Client: The site on this CheW-like domain-containing protein from Heyndrickxia mixes greasy isoleucines, exposed strand backbone and charged arginines. How can a nanobody satisfy all three?

The target sequence: MKSNYVIFRVGDNDFGIEIQYVISIEKVTEITCLPQMPDYIKGITNLRGQMKGVIDAATLLFNQSIEIDESTRFLLLDIHQSDIALMVSKTNEILSIDEEEIKPIDSINATSEIFKGVALIDNRMISILNIEKLLSTLDALETVSAVHLG

The starting nanobody: DVQLVESGGGSVQAGGSLRLSCAASGKTFEILTMGWFRQAPGKEREGVAAGQIYKDKTYYADSVKGRFTVSLDNAENTVYLQMNSLKPEDTALYYCAAGNSLGLSKHWFSGVDYWGQGTQVTVSS

Co-folded model of the target and the binder:
Amino acid sequence: MKSNYVIFRVGDNDFGIEIQYVISIEKVTEITCLPQMPDYIKGITNLRGQMKGVIDAATLLFNQSIEIDESTRFLLLDIHQSDIALMVSKTNEILSIDEEEIKPIDSINATSEIFKGVALIDNRMISILNIEKLLSTLDALETVSAVHLG
Amino acid sequence: DVQLVESGGGSVQAGGSLRLSCAASGKTFEILTMGWFRQAPGKEREGVAAGQIYKDKTYYADSVKGRFTVSLDNAENTVYLQMNSLKPEDTALYYCAAGNSLGLSKHWFSGVDYWGQGTQVTVSS
Repeated sequence: MKSNYVIFRVGDNDFGIEIQYVISIEKVTEITCLPQMPDYIKGITNLRGQMKGVIDAATLLFNQSIEIDESTRFLLLDIHQSDIALMVSKTNEILSIDEEEIKPIDSINATSEIFKGVALIDNRMISILNIEKLLSTLDALETVSAVHLG
Repeated sequence: DVQLVESGGGSVQAGGSLRLSCAASGKTFEILTMGWFRQAPGKEREGVAAGQIYKDKTYYADSVKGRFTVSLDNAENTVYLQMNSLKPEDTALYYCAAGNSLGLSKHWFSGVDYWGQGTQVTVSS
């Protein structure tokens, strides 16, 4: 069974999420920082007239920061009433990947829960995220979703 | 960074058929929806038909259902509009449209990010 995945880069690493969780792929817009939030919460931004919380994917996955440039993108996510934009270094492509090509990570610690597996496509290793699980582990998302900004 | 080029417009007698095509070039991998709008003289632009590139989901205006078919060729980044059983009221300037959003509107794009220049379709009675 094949599904479409948005393939994106965070630093030097390739990741994929199922396209069903992606509402839009946006160029970066001005981010307003929120004080006293976890480091992975970059702030809030206005996307198409709606305020969205911004998660820096490099901070979330590697405790680093994305340097914003012309290739930086927001992936607007549609998960559990959370209006979250995931900021990534760039979007590369959309690939159809067979579930059989995704090799699970069976004997790893708690970090394996956020990965569906790894796919090897054209000699590239693509880490397929379980994006619903990843976001469910973030305590601050309830705070960001509860912010009433207009 | 994305350009849309329409072709296939022209004149036809009522009851005839035309096929429009629109090729996208540039940074196209972020385009998630493509489709067609039209504008008749003295009228507001209206959506005609659209499709999601990576899903089998299409939308049609009620006035064209059963007569028009939208299709997409993802390998060529091209959307087509097959227009059958044409009527004089289909006379309009037809615009190709594309968006970076998926499935946000059951009838139209959630927002059009790119427009073509338009191709004229004229249906004589």

Consultant: It needs nonpolar surface, hydrogen-bond partners and complementary charge, each in the right place. Every structure and binding outcome here is computed rather than measured. Numbering runs sequentially along each chain, with no antibody scheme.

Client: The first step is D113Y, in CDR3. Is it a gain, a loss or neutral?

Consultant: A predicted loss. Tyrosine reaches the backbone of target I25 but gives up aspartate's salt bridge to target R48. Binder N100 also loses its backbone bond to I25. The starting design remains the running best.

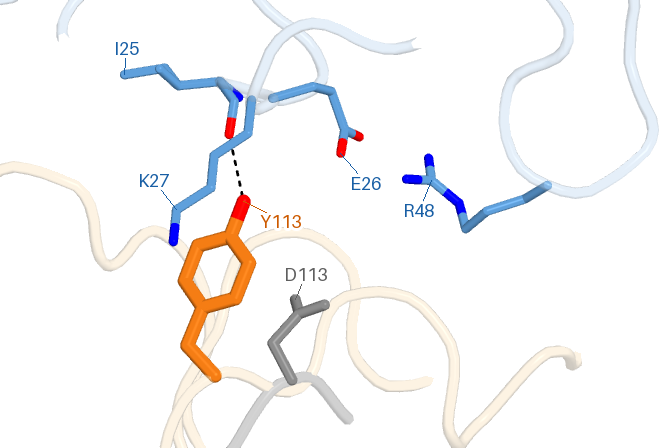
D113Y near target I25, K27 and R48, with the old side chain gray, the new one orange and target residues blue. In every panel, a dashed line is a polar contact in that particular model; only those that persist from model to model count as bonds in the text.

Client: Does binding go down after Y54L, in CDR2?

Consultant: Yes, sharply, in the prediction. Y54 lies against target N4, I19 and I94, and its backbone bonds to N4. Leucine yields no reliable complex, suggesting that greasiness alone cannot replace the ring.

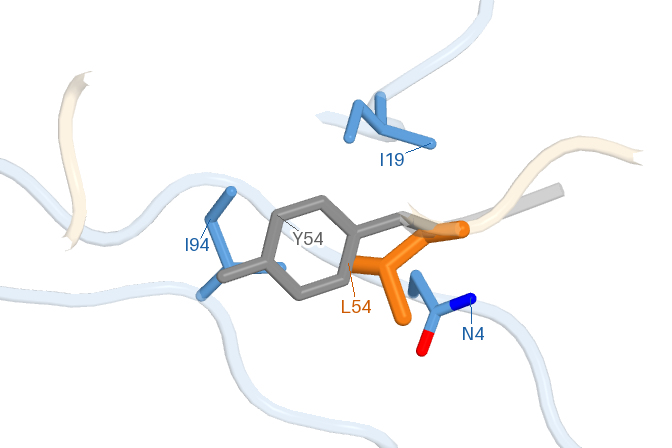
Y54L with target N4, I19 and I94.

Client: Is F29S/S101R/G111R stronger or weaker?

Consultant: Much weaker as modelled, with no dependable placement. Serine removes the CDR1 ring covering target T91, N92 and E93, while both new CDR3 arginines may be repelled by target R48. Any of these could be responsible.

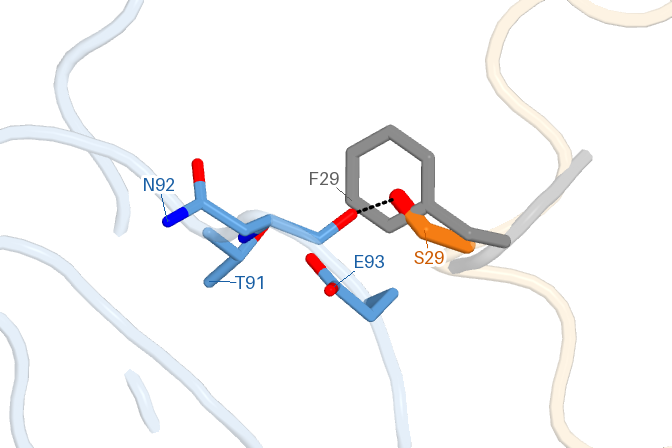
F29S with target T91, N92 and E93.

Client: Does Y54S/S101G/G111I lose affinity?

Consultant: Yes, predicted affinity falls, and the binding position is uncertain. Losing the Y54 ring again is a plausible cause, but the other edits, both near target R48, may contribute.

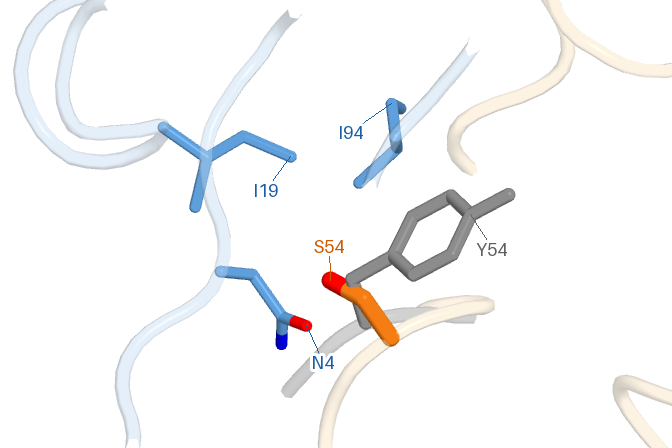
Y54S laid onto the earlier pose, with target N4, I19 and I94.

Client: What's the verdict on E30D/S101T?

Consultant: Unfavorable: weaker predicted binding, without a settled pose. In CDR1, E30 rests against target I25, forms a salt bridge with R73 and hydrogen-bonds to T91. Aspartate keeps the charge but may lack the reach; threonine's effect cannot be separated.

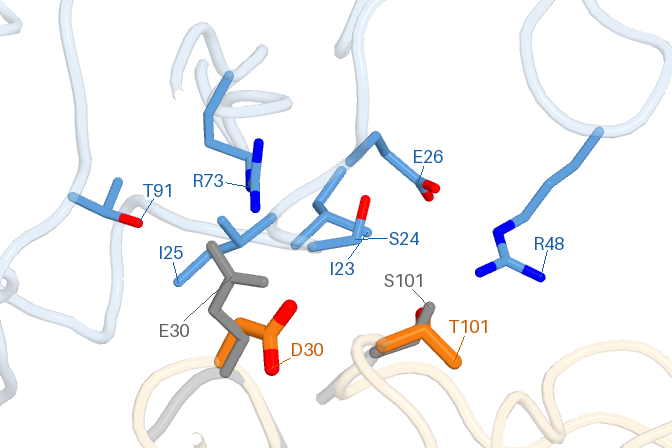
E30D/S101T with target I23, I25, R48, R73 and T91.

Client: How would you describe the impact of F109K, in CDR3?

Consultant: Positive, the prediction suggests. Neither side chain holds a lasting target contact, but the backbone of neighboring S110 gains a bond to target R48, perhaps through a loop adjustment. F109K joins the running best.

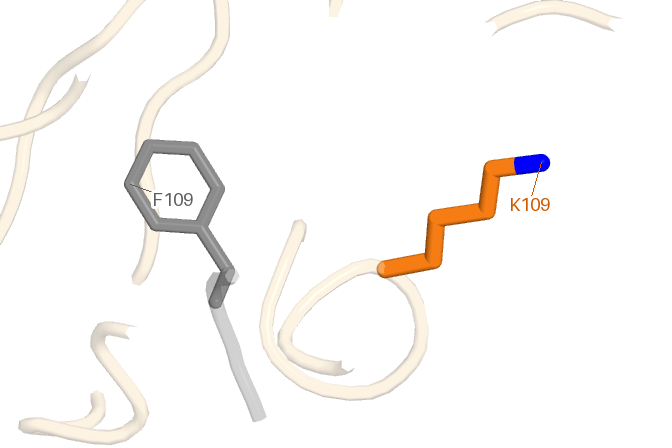
F109K, with the old binder laid onto the new pose and no target residue close enough to draw.

Client: How would you label N100L/D113N?

Consultant: A large predicted loss. The salt bridge to target R48 becomes a neutral hydrogen bond, and binder positions 100 and 102 lose their backbone bonds to target I25 and I23. CDR3 seems to slip off the strand edge.

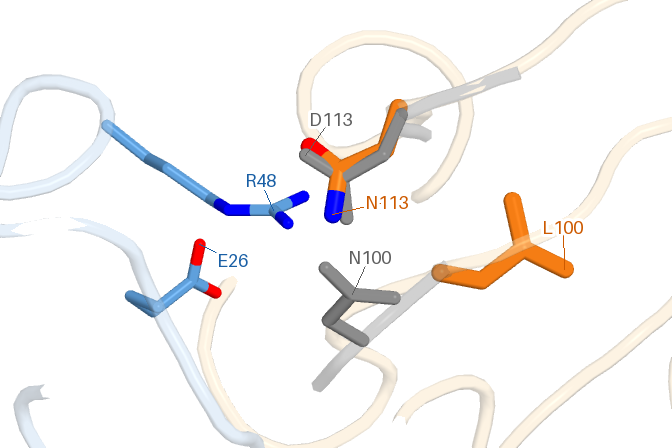
N100L/D113N near target E26 and R48, with the old binder laid onto the new pose.

Client: After L102N/G103Q, does binding drop?

Consultant: No, it is predicted to stay level. Asparagine keeps the backbone bond to target I23 and adds one to V22, while Q103 takes over leucine's packing against I23. The exchanges may cancel, and neither edit is kept.

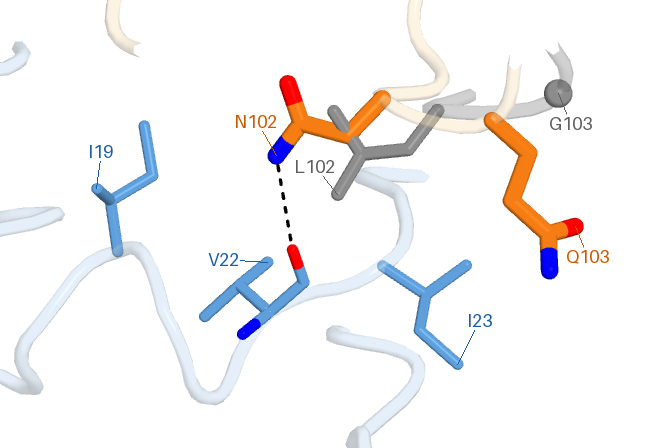
L102N/G103Q with target I19, V22 and I23.

Client: Which word fits F29Y, stronger or weaker?

Consultant: Weaker, by a wide computed margin. Phenylalanine sits snugly on target T91, N92 and E93, whereas tyrosine only grazes them. The added hydroxyl may leave the ring too long to settle there.

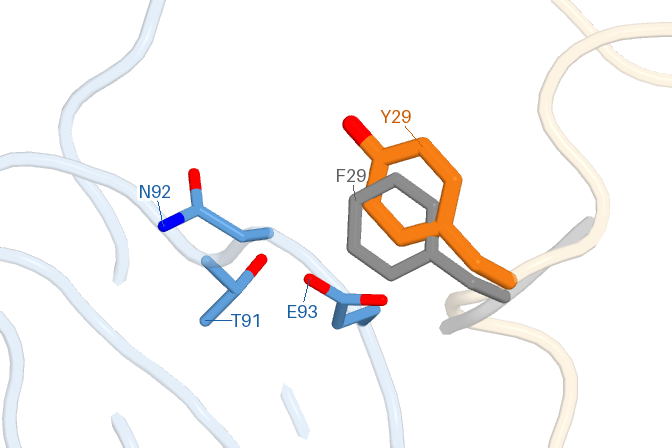
F29Y with target T91, N92 and E93.

Client: Does F29S/S101F/D113W cost affinity?

Consultant: Yes, predicted affinity drops steeply, and no convincing pose emerges. The ring over target T91 to E93 and the acid facing R48 both go, while position 101 gains bulk, so the blame cannot be assigned.

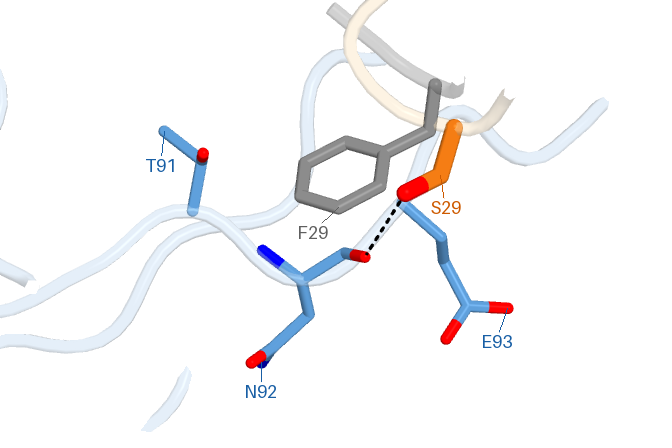
F29S beside target T91, N92 and E93.

Client: And the verdict on F29H/L102Y?

Consultant: Favorable: stronger modelled binding. Histidine preserves the ring's packing and adds hydrogen bonding to target T91, which suits this polar patch. Tyrosine keeps the backbone bond to target I23 and extends the nonpolar contact to I19. Both join the running best, sharing the credit.

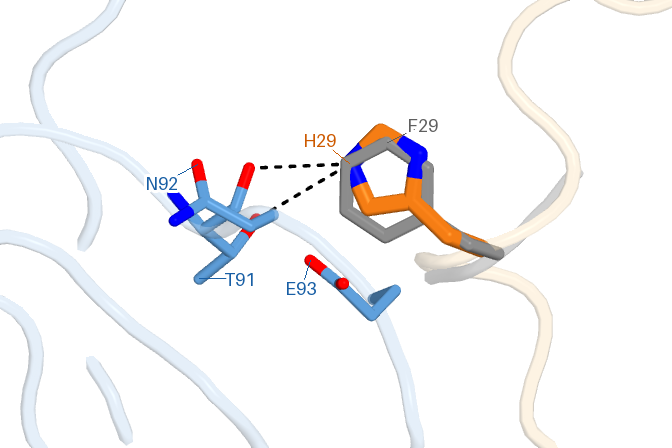
F29H with target T91, N92 and E93.

Client: What impact does L32T have, in CDR1?

Consultant: Strongly negative in the prediction, with no trustworthy pose. Leucine leans on target S24 and I25; the shorter, more polar threonine probably cannot fill that space.

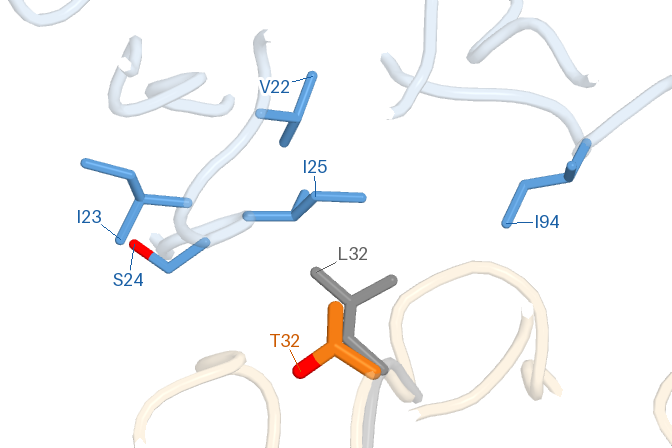
L32T with target S24, I25 and their neighbors.

Client: Gain, loss or neutral for L32E/S101R/G111E?

Consultant: A heavy predicted loss, with the pose unresolved. A charge replaces the leucine against target S24 and I25, and arginine replaces the serine that bonds to I23's backbone. An acid at 111, near target R48, brings no rescue.

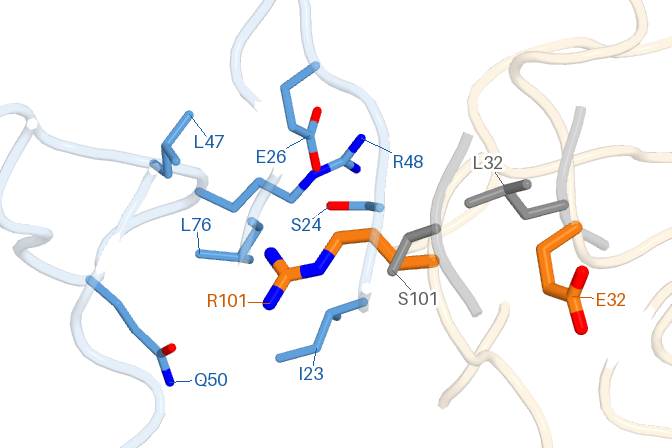
L32E/S101R with target I23, S24, E26 and R48.

Client: Does binding fall with I31L/G103Q/G111W?

Consultant: No, it is predicted to rise. The edited residues' contacts don't explain this: L31 and Q103 make no consistent contact, and W111 just brushes target R48. Elsewhere, binder D1 gains a salt bridge to target K27, and E30 and S101 settle against T91 and S24, though H29 and Y54 shed some contact. All three edits enter the running best.

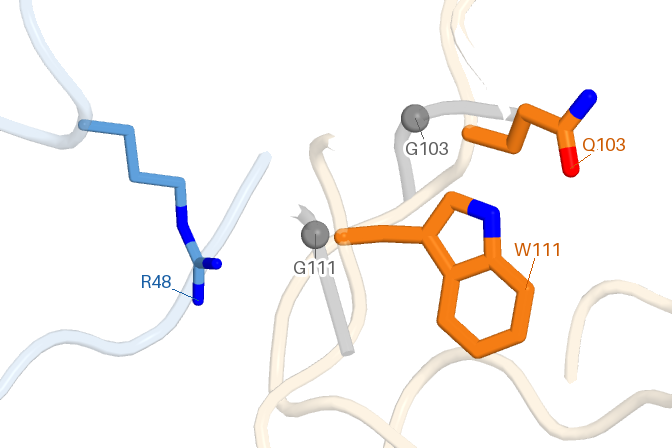
G103Q/G111W with target R48.

Client: Stronger or weaker for H29A/Y102N/S110L?

Consultant: Weaker, as computed. Alanine loses histidine's bond to target T91 and its packing on N92 and E93. Asparagine gives up tyrosine's packing on target I19 and I23, while L110 retains the backbone bond to R48. The missing rings are the likely cost.

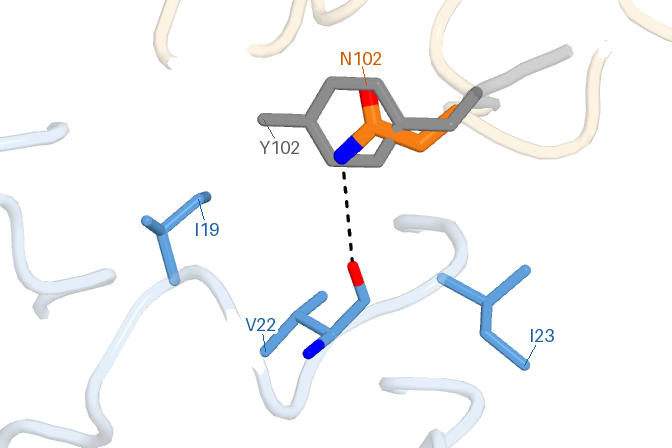
Y102N with target I19, V22 and I23.

Client: Is affinity lost with N100S/Y102N?

Consultant: Yes, in the prediction. Both positions keep their backbone pairing and add hydrogen bonds, to target I25 and V22 respectively. Those apparently cannot repay the lost tyrosine packing and the binder's loosened contact with target S24 and T91.

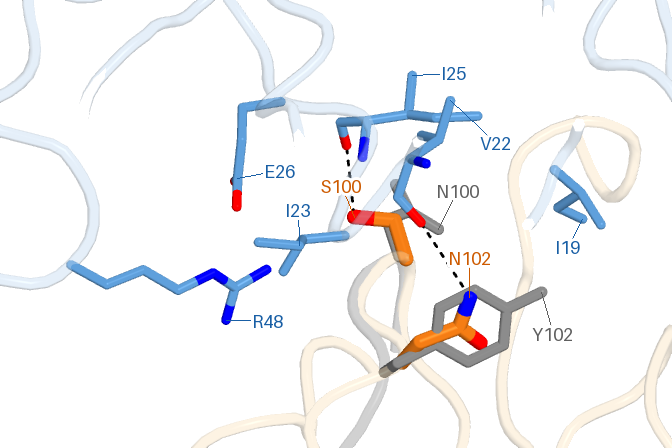
N100S/Y102N with target I19, V22, I23 and I25.

Client: Your verdict on S101E/Y102N/D113E?

Consultant: Very unfavorable: much weaker predicted binding. E101 takes over the salt bridge to target R48, while E113 falls out of contact. Position 102 loses its ring, and binder D1 parts from target K27. Pairing R48 with an acid is evidently not enough by itself.

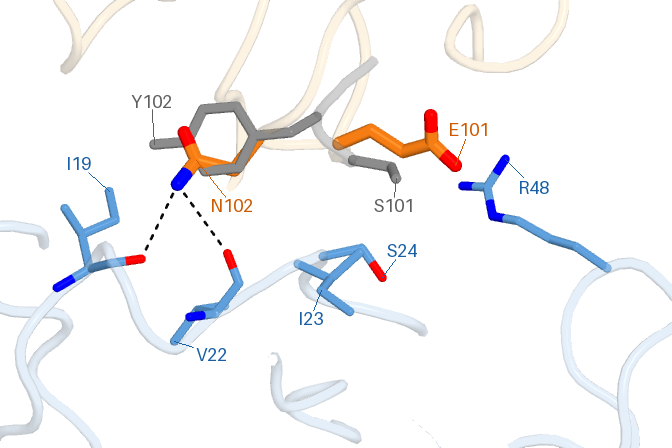
S101E/Y102N with target I19, I23, S24 and R48.

Client: What is the impact of Y102A?

Consultant: Negative, by the prediction. The backbone bond to target I23 survives, but the side chain's packing on I19 and I23 disappears. This lone edit suggests that tyrosine's ring contributes in its own right.

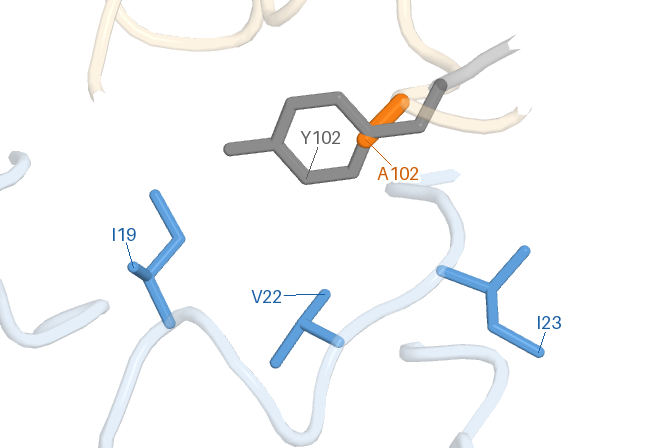
Y102A with target I19, V22 and I23.

Client: Which design is best overall?

Consultant: The one carrying F29H/I31L/L102Y/G103Q/F109K/G111W. It is predicted to bind far better than the start, with a confidently modelled interface.

Its sequence: DVQLVESGGGSVQAGGSLRLSCAASGKTHELLTMGWFRQAPGKEREGVAAGQIYKDKTYYADSVKGRFTVSLDNAENTVYLQMNSLKPEDTALYYCAAGNSYQLSKHWKSWVDYWGQGTQVTVSS

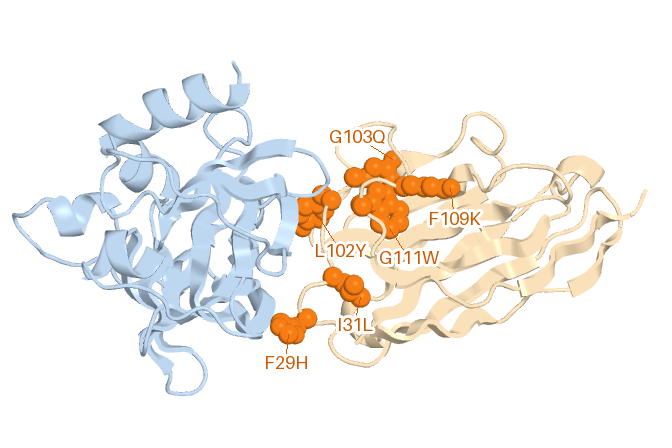
The final complex, with the target pale blue, the binder pale orange and side chains that differ from the start as orange spheres.

Client: So what does this target want from a binder?

Consultant: The predictions favor CDR3 backbone pairing from binder positions 100 and 102 to target I25 and I23, with tyrosine at 102 covering I19 and I23. They favor a compact ring at 29, histidine or phenylalanine, over target N92 and E93, leucine at 32 against S24, and tyrosine at 54 against N4 and I94. Acids suit the target's arginines: E30 for R73 and D113 for R48.

They disfavor tyrosine at 29, threonine at 32, and stripping the rings from 54 or 102. Changing either acid or replacing S101 also goes with weaker predicted binding, though mostly in combined edits. Extra hydrogen bonds do not reliably make up for lost packing.